An antibody Fv against a HicA family toxin

The starting design is an antibody Fv whose heavy chain (HC) and light chain (LC) close around a helix of the target, a type II toxin-antitoxin system HicA family toxin from Betaproteobacteria. All structures and changes in binding described here are computed, not measured. Numbering is sequential along each chain, and residues without an HC or LC label belong to the target.

Target: MSRSSATFCMDKTINQLIMKMVRMGWTVKRGRHAKLYHPSGRAFVTFSMTPSDHRCLMNIQRDIKRLQARLDAALENMAGEL

Starting design: VH: DVKLVESGGGLVKLGGSLKLSCAASGFTFSSYIMSWVRQTPEKRLELVAVITQFGAATYYPDTVKGRFTISRDNAQNTLYLQMSSLKSEDTALYYCARYKGRFDESFAYWGQGTTLTVSS VL: DVVMTQTPLSLPVSLGDQASISCRSSQSLLYYDGSSLLHWYLQKPGQSPKLLIYKASNRASGVPDRFSGSGSGTDFTLKISRVEAEDLGVYFCSQSNPFLATFGGGTKLEIK

The two are predicted to dock like this:
């Protein structure tokens, strides 16, 4: 299996965002809808592989930030309990 | 306060092995990608390893790939670098480093470093 | 690999002088959001590197406003408007686009 540069989204700028998130520890699972999973694997953000509206970038960015903040708080609480 | 403290450096023969540790505190360790950066005697800075938050992915430059292994223990807040097949060019001060934020890839936090010397 | 080239290698100054350090990358560091993923670090004698400027022009927390970064794409400049004794040391530029970070060779800022 050759490793090629990944293309996750037809929109060039969204693809650059997804590629950055992957190198920052997020993972992509493809299916009916593409899913970008938080590094913990506990939750994900969906995105379109073929978006019709470039404004989707802002929504994806917002969703990523919200998910990160929520899961960070949860992980911090678990660490404190031990 | 973010604190990173490296240890385990020393003098090792060519072809030898050594494991470095970095104790982390002052932040939620499992939420951050961690890196090892080394500084050669010529003062050049080189990234040598990166590990994702839970170890799902690791990255190495070609200069160390296959010889170095980065790992982490999130329960102990400790980052490791296992080095093997050591060469003279691996002589350096090794830093544990963390990014500025979860989305920023600038190195905002550095330890004091631990020295590896590889003797011929 | 993205090669980072710094000039000069050594920059002798008098206190109070303006200093200017150049960094050039072998490929564009421009990101889709218009930022350039170029960072500056200062390493004072006997200390670890310290983040000075991130994304070409943003000062890190606690960095005096006499430090300014500029440039986009492949050519970047760090300026110090009035050099103070605490500014002496080695300055490194670094890129974080797209894969493994690479560093420039450093510029030593020292007293004439």
């Amino acid at each position: 299996m050759s490793r090629s540069s990944a293309t996750f989204c037809m929109d060039k700028t969204i693809n650059q965002l997804i590629m950055k998130m992957v190198r920052m520890g997020w993972t992509v699972k493809r299916g009916r809808h593409a899913k970008l999973y938080h590094p913990s694997g506990r939750a994900f953000v969906t995105f379109s592989m073929t978006p019709s509206d470039h404004r989707c970038l802002m929504n994806i960015q917002r969703d990523i930030k919200r998910l990160q903040a929520r899961l960070d708080a949860a992980l911090e609480n678990m660490a404190g309990e031990l | 306060d973010v604190k990173l403290v490296e240890s385990g450096g020393g003098l090792v023969k060519l072809g030898g092995s050594l494991k470095l540790s970095c104790a982390a505190s002052g932040f939620t360790f499992s939420s951050y990608i961690m890196s090892w950066v080394r500084q050669t005697p010529e003062k050049r800075l080189e990234l040598v390893a990166v590990i994702t938050q839970f170890g799902a992915a690791t990255y190495y430059p070609d200069t160390v790939k296959g010889r170095f292994t980065i790992s982490r223990d999130n329960a102990q807040n400790t980052l490791y670098l296992q080095m093997s097949s050591l060469k003279s060019e691996d002589t350096a001060l090794y830093y544990c480093a963390r990014y500025k934020g979860r989305f920023d890839e600038s190195f905002a936090y550095w330890g004091q470093g631990t020295t590896l010397t590889v003797s011929s | 690999d993205v090669v980072m080239t710094q000039t000069p290698l050594s920059l002798p100054v008098s206190l109070g002088d303006q200093a200017s350090i150049s960094c050039r990358s072998s490929q564009s560091l421009l990101y889709y959001d218009g930022s350039s993923l170029l960072h500056w670090y200062l390493q004072k004698p006997g200390q670890s590197p310290k983040l000075l400027i991130y994304k070409a022009s943003n000062r890190a927390s606690g960095v005096p406003d006499r430090f300014s970064g500029s440039g986009s794409g492949t050519d970047f400049t760090l300026k110090i408007s009035r050099v103070e004794a605490e500014d002496l040391g080695v300055y490194f530029c670094s890129q974080s686009n797209p894969f493994l970070a690479t560093f420039g060779g450093g510029t030593k800022l020292e007293i004439k």

The central helix presents Lys20, Arg23 and Met24. HC Ile33 and HC Tyr99 lie against Met24, while HC Glu105 forms a salt bridge with Arg23. CDR-H2 covers the loop residues Gly25, Pro39 and Ser40, CDR-H3 reaches helical Gln68 and Asp72, and CDR-L1 rests along Gln16 and Lys20. This design is the first incumbent, the best so far, on which the next variant is built.

When you put HC Y59L + R102S + F103L into the binder, predicted affinity falls sharply. In CDR-H3, HC Arg102 pairs with Asp72, and HC Phe103 lies against Met21, Ile64, Lys65 and Gln68. HC Tyr59 in CDR-H2 only brushes Val22 and Arg23. The variant cannot be placed reliably, but losing a charge pair and an aromatic ring together is plausibly costly.

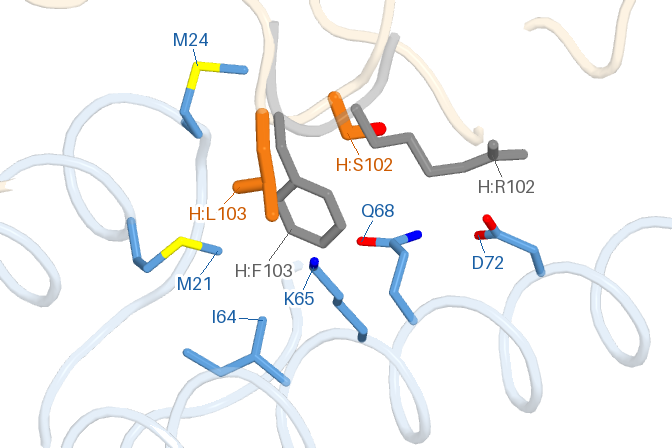
HC F103L + R102S overlaid on the earlier pose near Met21, Gln68 and Asp72, with old side chains gray, new ones orange and target residues blue. Throughout, dashed lines are the polar contacts of just the one model drawn; the description keeps to bonds found in a majority of the models.

With HC F103L alone, predicted binding weakens. The pose is again uncertain, which suggests that leucine cannot replace the ring's broad contact with Met21 and Ile64. The drop is smaller than before, so the other two substitutions probably added harm. The starting design remains the incumbent.

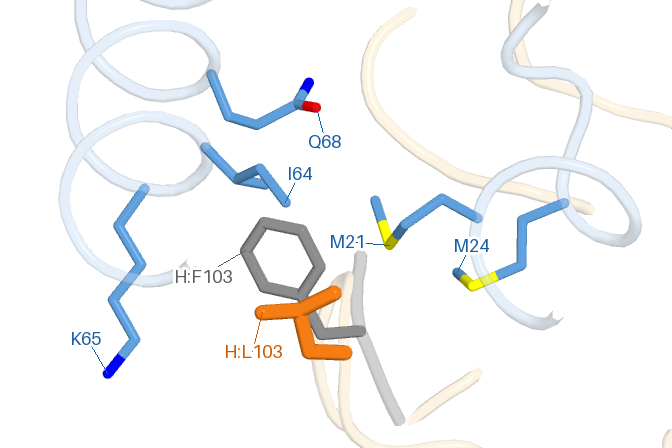
HC F103L beside Met21, Ile64, Lys65 and Gln68.

Next to the incumbent, the HC I33V + LC Y31D variant is predicted to bind better. Valine keeps the CDR-H1 contact with Met24. In CDR-L1, aspartate forms a salt bridge with Lys20, where tyrosine simply lay against that residue and Gln16. HC Arg102 also picks up Glu76. Charge pairing is an attractive explanation, though neither substitution is isolated. Both are carried forward.

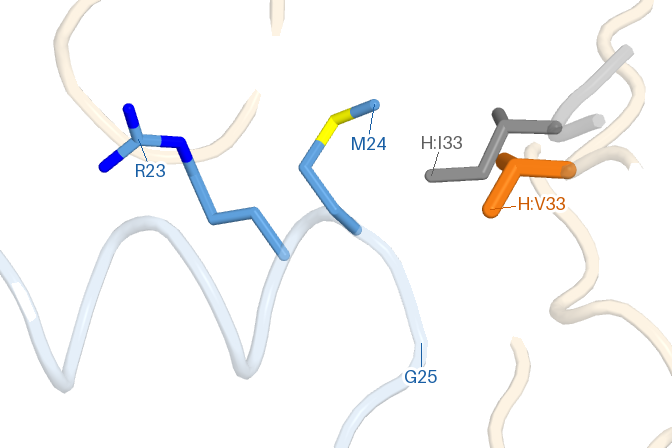
HC I33V beside Arg23, Met24 and Gly25.

When introduced into this binder, HC T52R + LC Y32L + LC P98M severely impairs predicted binding and leaves the pose unresolved. HC Thr52 sits against Gly25, where arginine may not fit. LC Tyr32 covers Gln16, Leu17 and Lys20 and hydrogen-bonds to Gln61, a bond leucine's side chain cannot make. LC Pro98 grazes Arg23 and may shape CDR-L3. Any of these changes could be responsible.

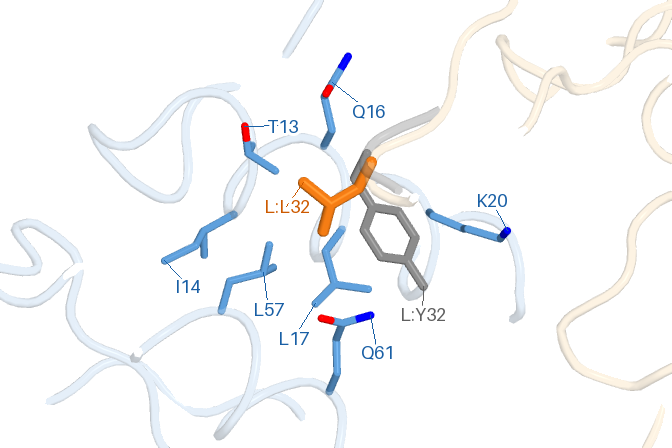
LC Y32L overlaid on the earlier pose near Gln16, Leu17, Lys20 and Gln61.

Putting in HC S31A + HC R102K + LC L37F lowers predicted affinity steeply, and no dependable pose emerges. HC Ser31 is at the fringe near Leu75, and LC Leu37 only skims Arg23. Lysine keeps the charge of HC Arg102 but may not bridge both Asp72 and Glu76, and phenylalanine could crowd Arg23.

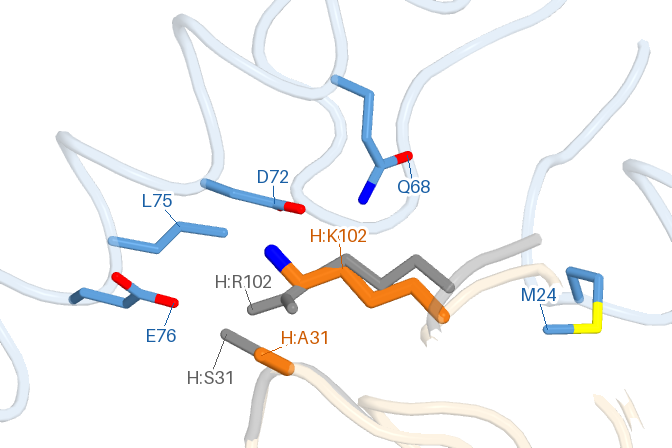
HC R102K + S31A overlaid on the earlier pose near Asp72, Leu75 and Glu76.

With LC F99I, predicted binding improves. The smaller CDR-L3 residue gives up Arg3 but stays against Arg23, which gains a salt bridge to LC Asp31 and a backbone hydrogen bond with LC Ser96. HC Glu105 now pairs with Lys20 as well, while HC Arg102 and HC Phe103 lose some contact. Removing the ring seems to let the basic residues settle among polar partners. This variant becomes the incumbent.

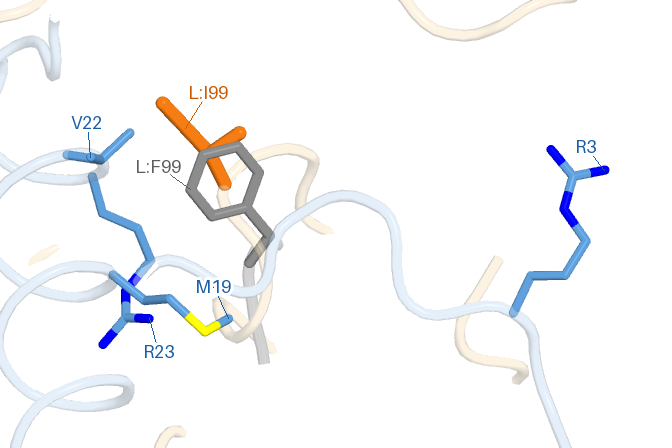
LC F99I beside Arg3, Val22 and Arg23.

Against that incumbent, the LC Y32P variant is predicted to bind far worse. Tyrosine spans Gln16, Leu17 and Lys20, whereas proline reaches only Gln16. The pose shifts, and HC Val33 and HC Tyr99 come off Met24, despite a new salt bridge between LC Asp33 and Lys20. Lost surface and a constrained CDR-L1 backbone could both contribute.

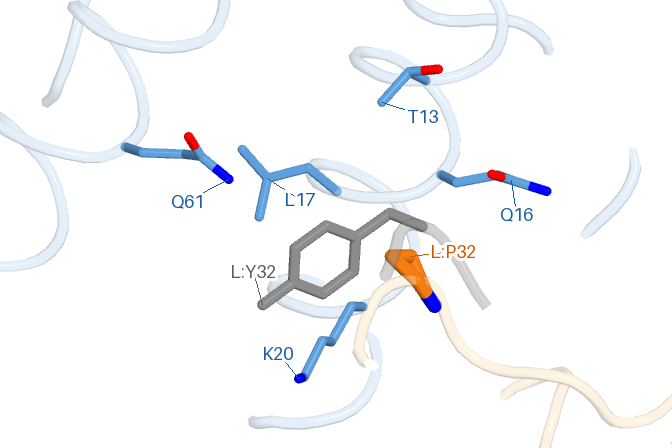
LC Y32P beside Gln16, Leu17 and Lys20.

Introducing HC Y99T + LC D31I + LC L37Y greatly impairs modelled binding. The variant has no trustworthy pose, but it removes the ring against Met24 and the carboxylate pairing with Lys20 and Arg23. It also adds bulk where LC Leu37 lightly meets those basic residues.

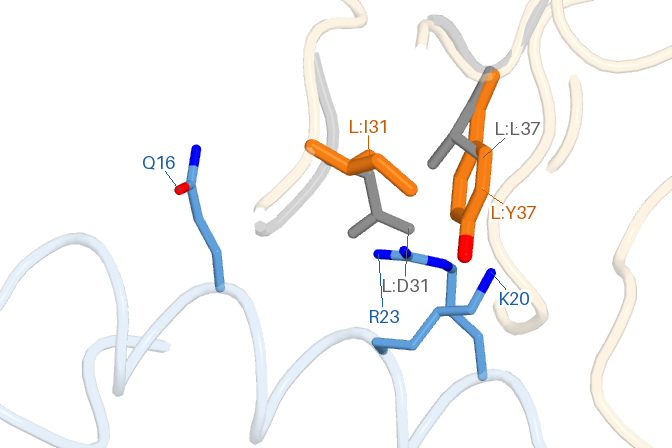
LC D31I + L37Y overlaid on the earlier pose near Gln16, Lys20 and Arg23.

When you put in HC S31H + Y59L + D104F, predicted affinity drops heavily and the placement becomes uncertain. HC Ser31 has no lasting contact, HC Tyr59 brushes Val22, and HC Asp104 brushes Met24. Such slight contacts do not explain the loss, though crowding or altered loop shape might.

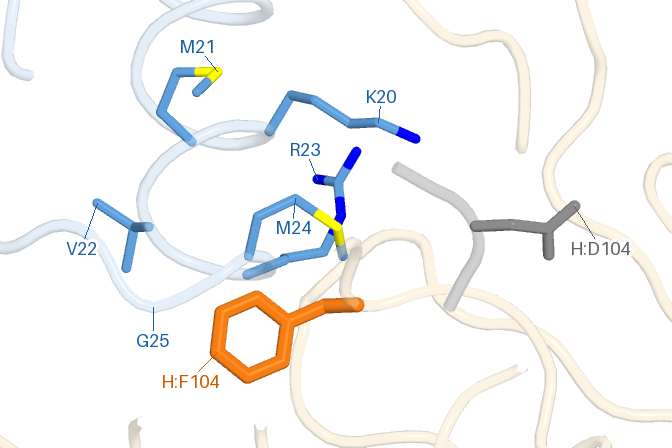
HC D104F overlaid on the earlier pose near Lys20, Arg23 and Met24.

With HC S31D + HC R102S + LC L37D, predicted binding weakens greatly. The new HC Asp31 only grazes Leu75, and HC position 102 is marginal both before and after. LC Asp37 gains a salt bridge with Lys20, but Arg23 loses its links to LC Asp31 and LC Asn97. That loss may matter, as may making the HC more negative near Asp72 and Glu76.

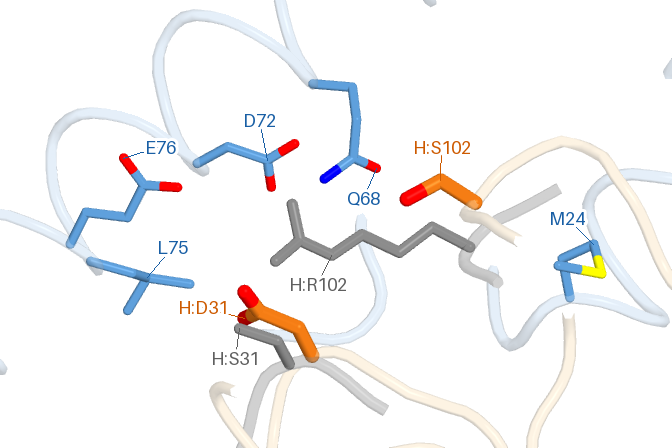
HC R102S + S31D near Gln68, Asp72, Leu75 and Glu76.

Compared with the incumbent, the HC F54I variant is expected to bind better. Isoleucine keeps this CDR-H2 position's contact with Ser40 and adds Met78. Nearby, HC Ser30 gains a hydrogen bond to the Leu75 backbone, and HC Gln53 settles against Leu75. A compact, branched side chain apparently lets this edge close up, and the substitution is kept.

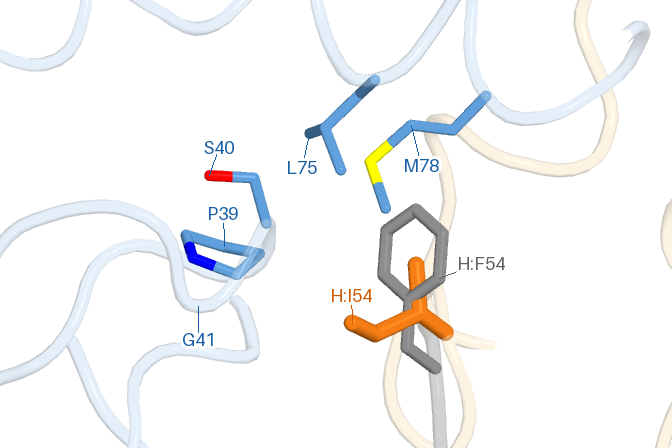
HC F54I beside Ser40, Leu75 and Met78.

When introduced next door, HC Q53I badly impairs predicted binding, leaving no reliable pose. Glutamine hydrogen-bonds to the Met24 backbone while lying against Pro39 and Leu75. Isoleucine has no polar group to offer, so that bond is probably an important anchor.

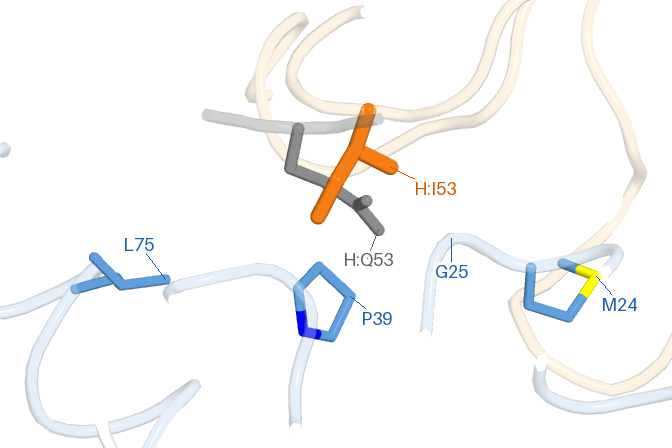
HC Q53I beside Met24, Pro39 and Leu75.

Putting HC T28F + HC E105D + LC L37D into the binder raises predicted affinity. In CDR-H1, phenylalanine lies against Glu76 as threonine did. The shorter HC Asp105 keeps the salt bridges to Lys20 and Arg23, and LC Asp37 turns a glancing contact into a salt bridge with Arg23, although LC Asp31 releases Lys20. Surrounding Arg23 with carboxylates may explain the gain, but LC L37D also appeared in a much weaker variant, so its partners matter. All three substitutions are carried forward.

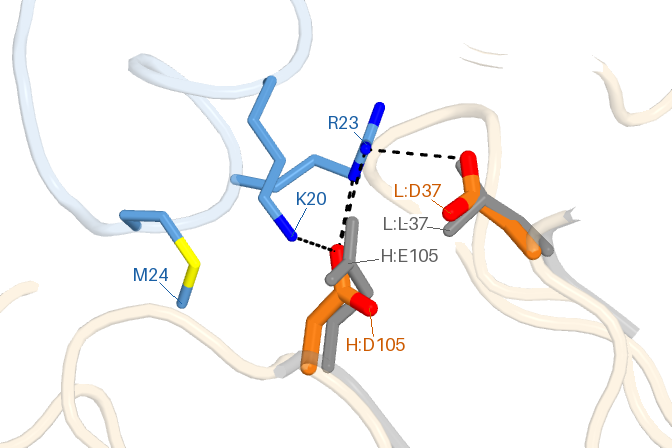
HC E105D + LC L37D beside Lys20, Arg23 and Met24.

With HC F28T + HC D105E + LC D31M, predicted binding weakens sharply. The two HC reversions keep their contacts with Glu76 and the basic pair. Methionine, however, trades the Arg23 salt bridge for contact with Gln16. The pose shifts, and LC Ile99 leaves Arg23. The lost charge is the likeliest cause, though it is not tested alone.

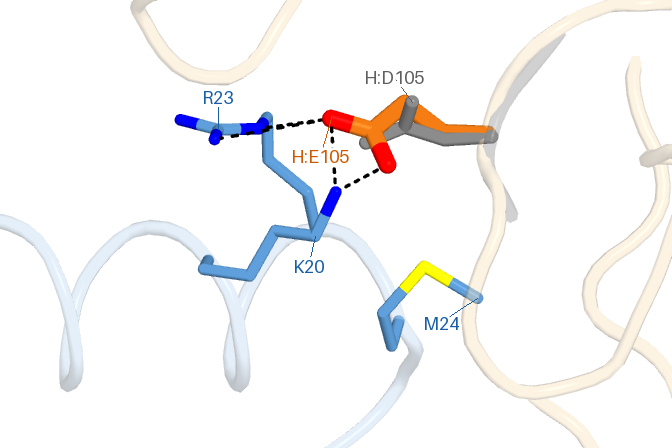
HC D105E beside Lys20, Arg23 and Met24.

Next to the incumbent, the HC A56V variant is predicted to bind about equally well. Valine in CDR-H2 makes fuller contact than alanine with Thr27, on a target strand, but this peripheral contact seems to add little. Alanine stays.

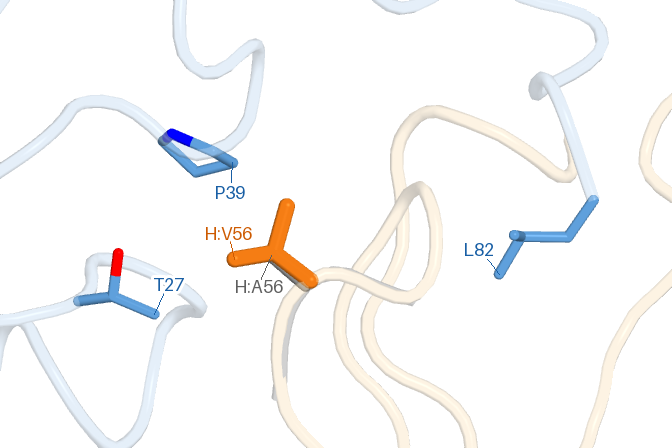
HC A56V near Thr27 and Pro39.

When introduced into this binder, HC F28A + S30T has little effect on predicted binding. Alanine still meets Glu76, suggesting that the ring is dispensable. Threonine exchanges serine's hydrogen bond to the Leu75 backbone for contact with Leu75 and Met78. Opposing effects could be cancelling, and the incumbent is retained.

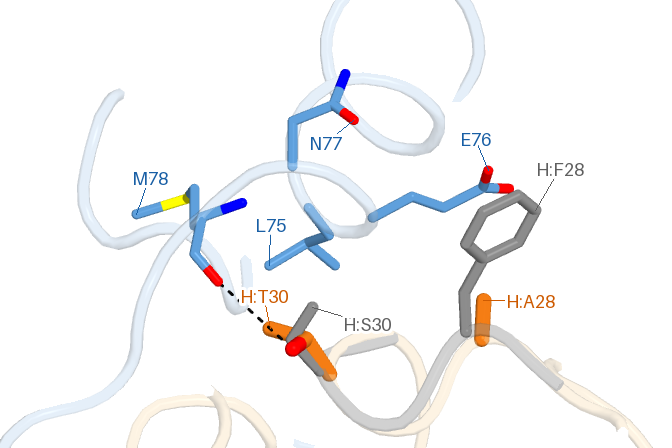
HC S30T + F28A beside Leu75, Glu76 and Met78.

The best design overall carries HC T28F + I33V + F54I + E105D and LC Y31D + L37D + F99I. It is predicted to bind far better than the starting design, with a confidently modelled interface.

Final design: VH: DVKLVESGGGLVKLGGSLKLSCAASGFFFSSYVMSWVRQTPEKRLELVAVITQIGAATYYPDTVKGRFTISRDNAQNTLYLQMSSLKSEDTALYYCARYKGRFDDSFAYWGQGTTLTVSS VL: DVVMTQTPLSLPVSLGDQASISCRSSQSLLDYDGSSDLHWYLQKPGQSPKLLIYKASNRASGVPDRFSGSGSGTDFTLKISRVEAEDLGVYFCSQSNPILATFGGGTKLEIK

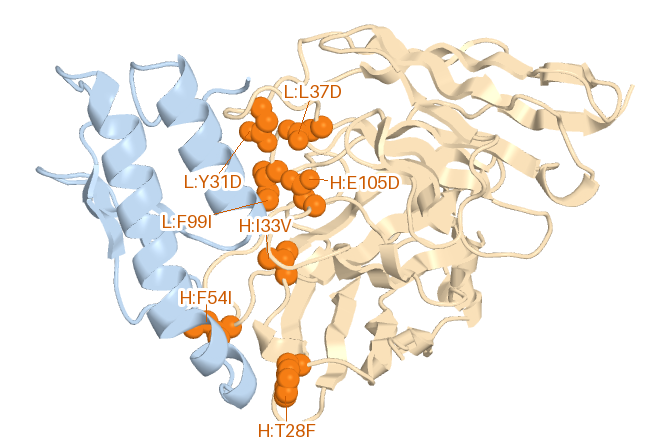
The final complex, with the target pale blue, the binder pale orange and side chains that differ from the start as orange spheres.

The predictions favor a binder that meets Lys20 and Arg23 with acidic side chains, here aspartates at HC 105, LC 31 and LC 37, supported by CDR-L3 backbone hydrogen bonds to Arg23. Around that center they favor nonpolar cover for Met24 from HC Val33 and HC Tyr99, aromatic rings at HC 103 and LC 32, and a hydrogen-bonding glutamine at HC 53. Isoleucine suits HC 54 and LC 99 better than phenylalanine, while HC 28, 30 and 56 appear tolerant. The changes to avoid are leucine at HC 103, proline at LC 32 and isoleucine at HC 53. Removing the charge at LC 31 or HC 102, or adding bulk at HC 52, HC 104 or LC 37, also looks unfavorable, though that evidence comes only from combined substitutions.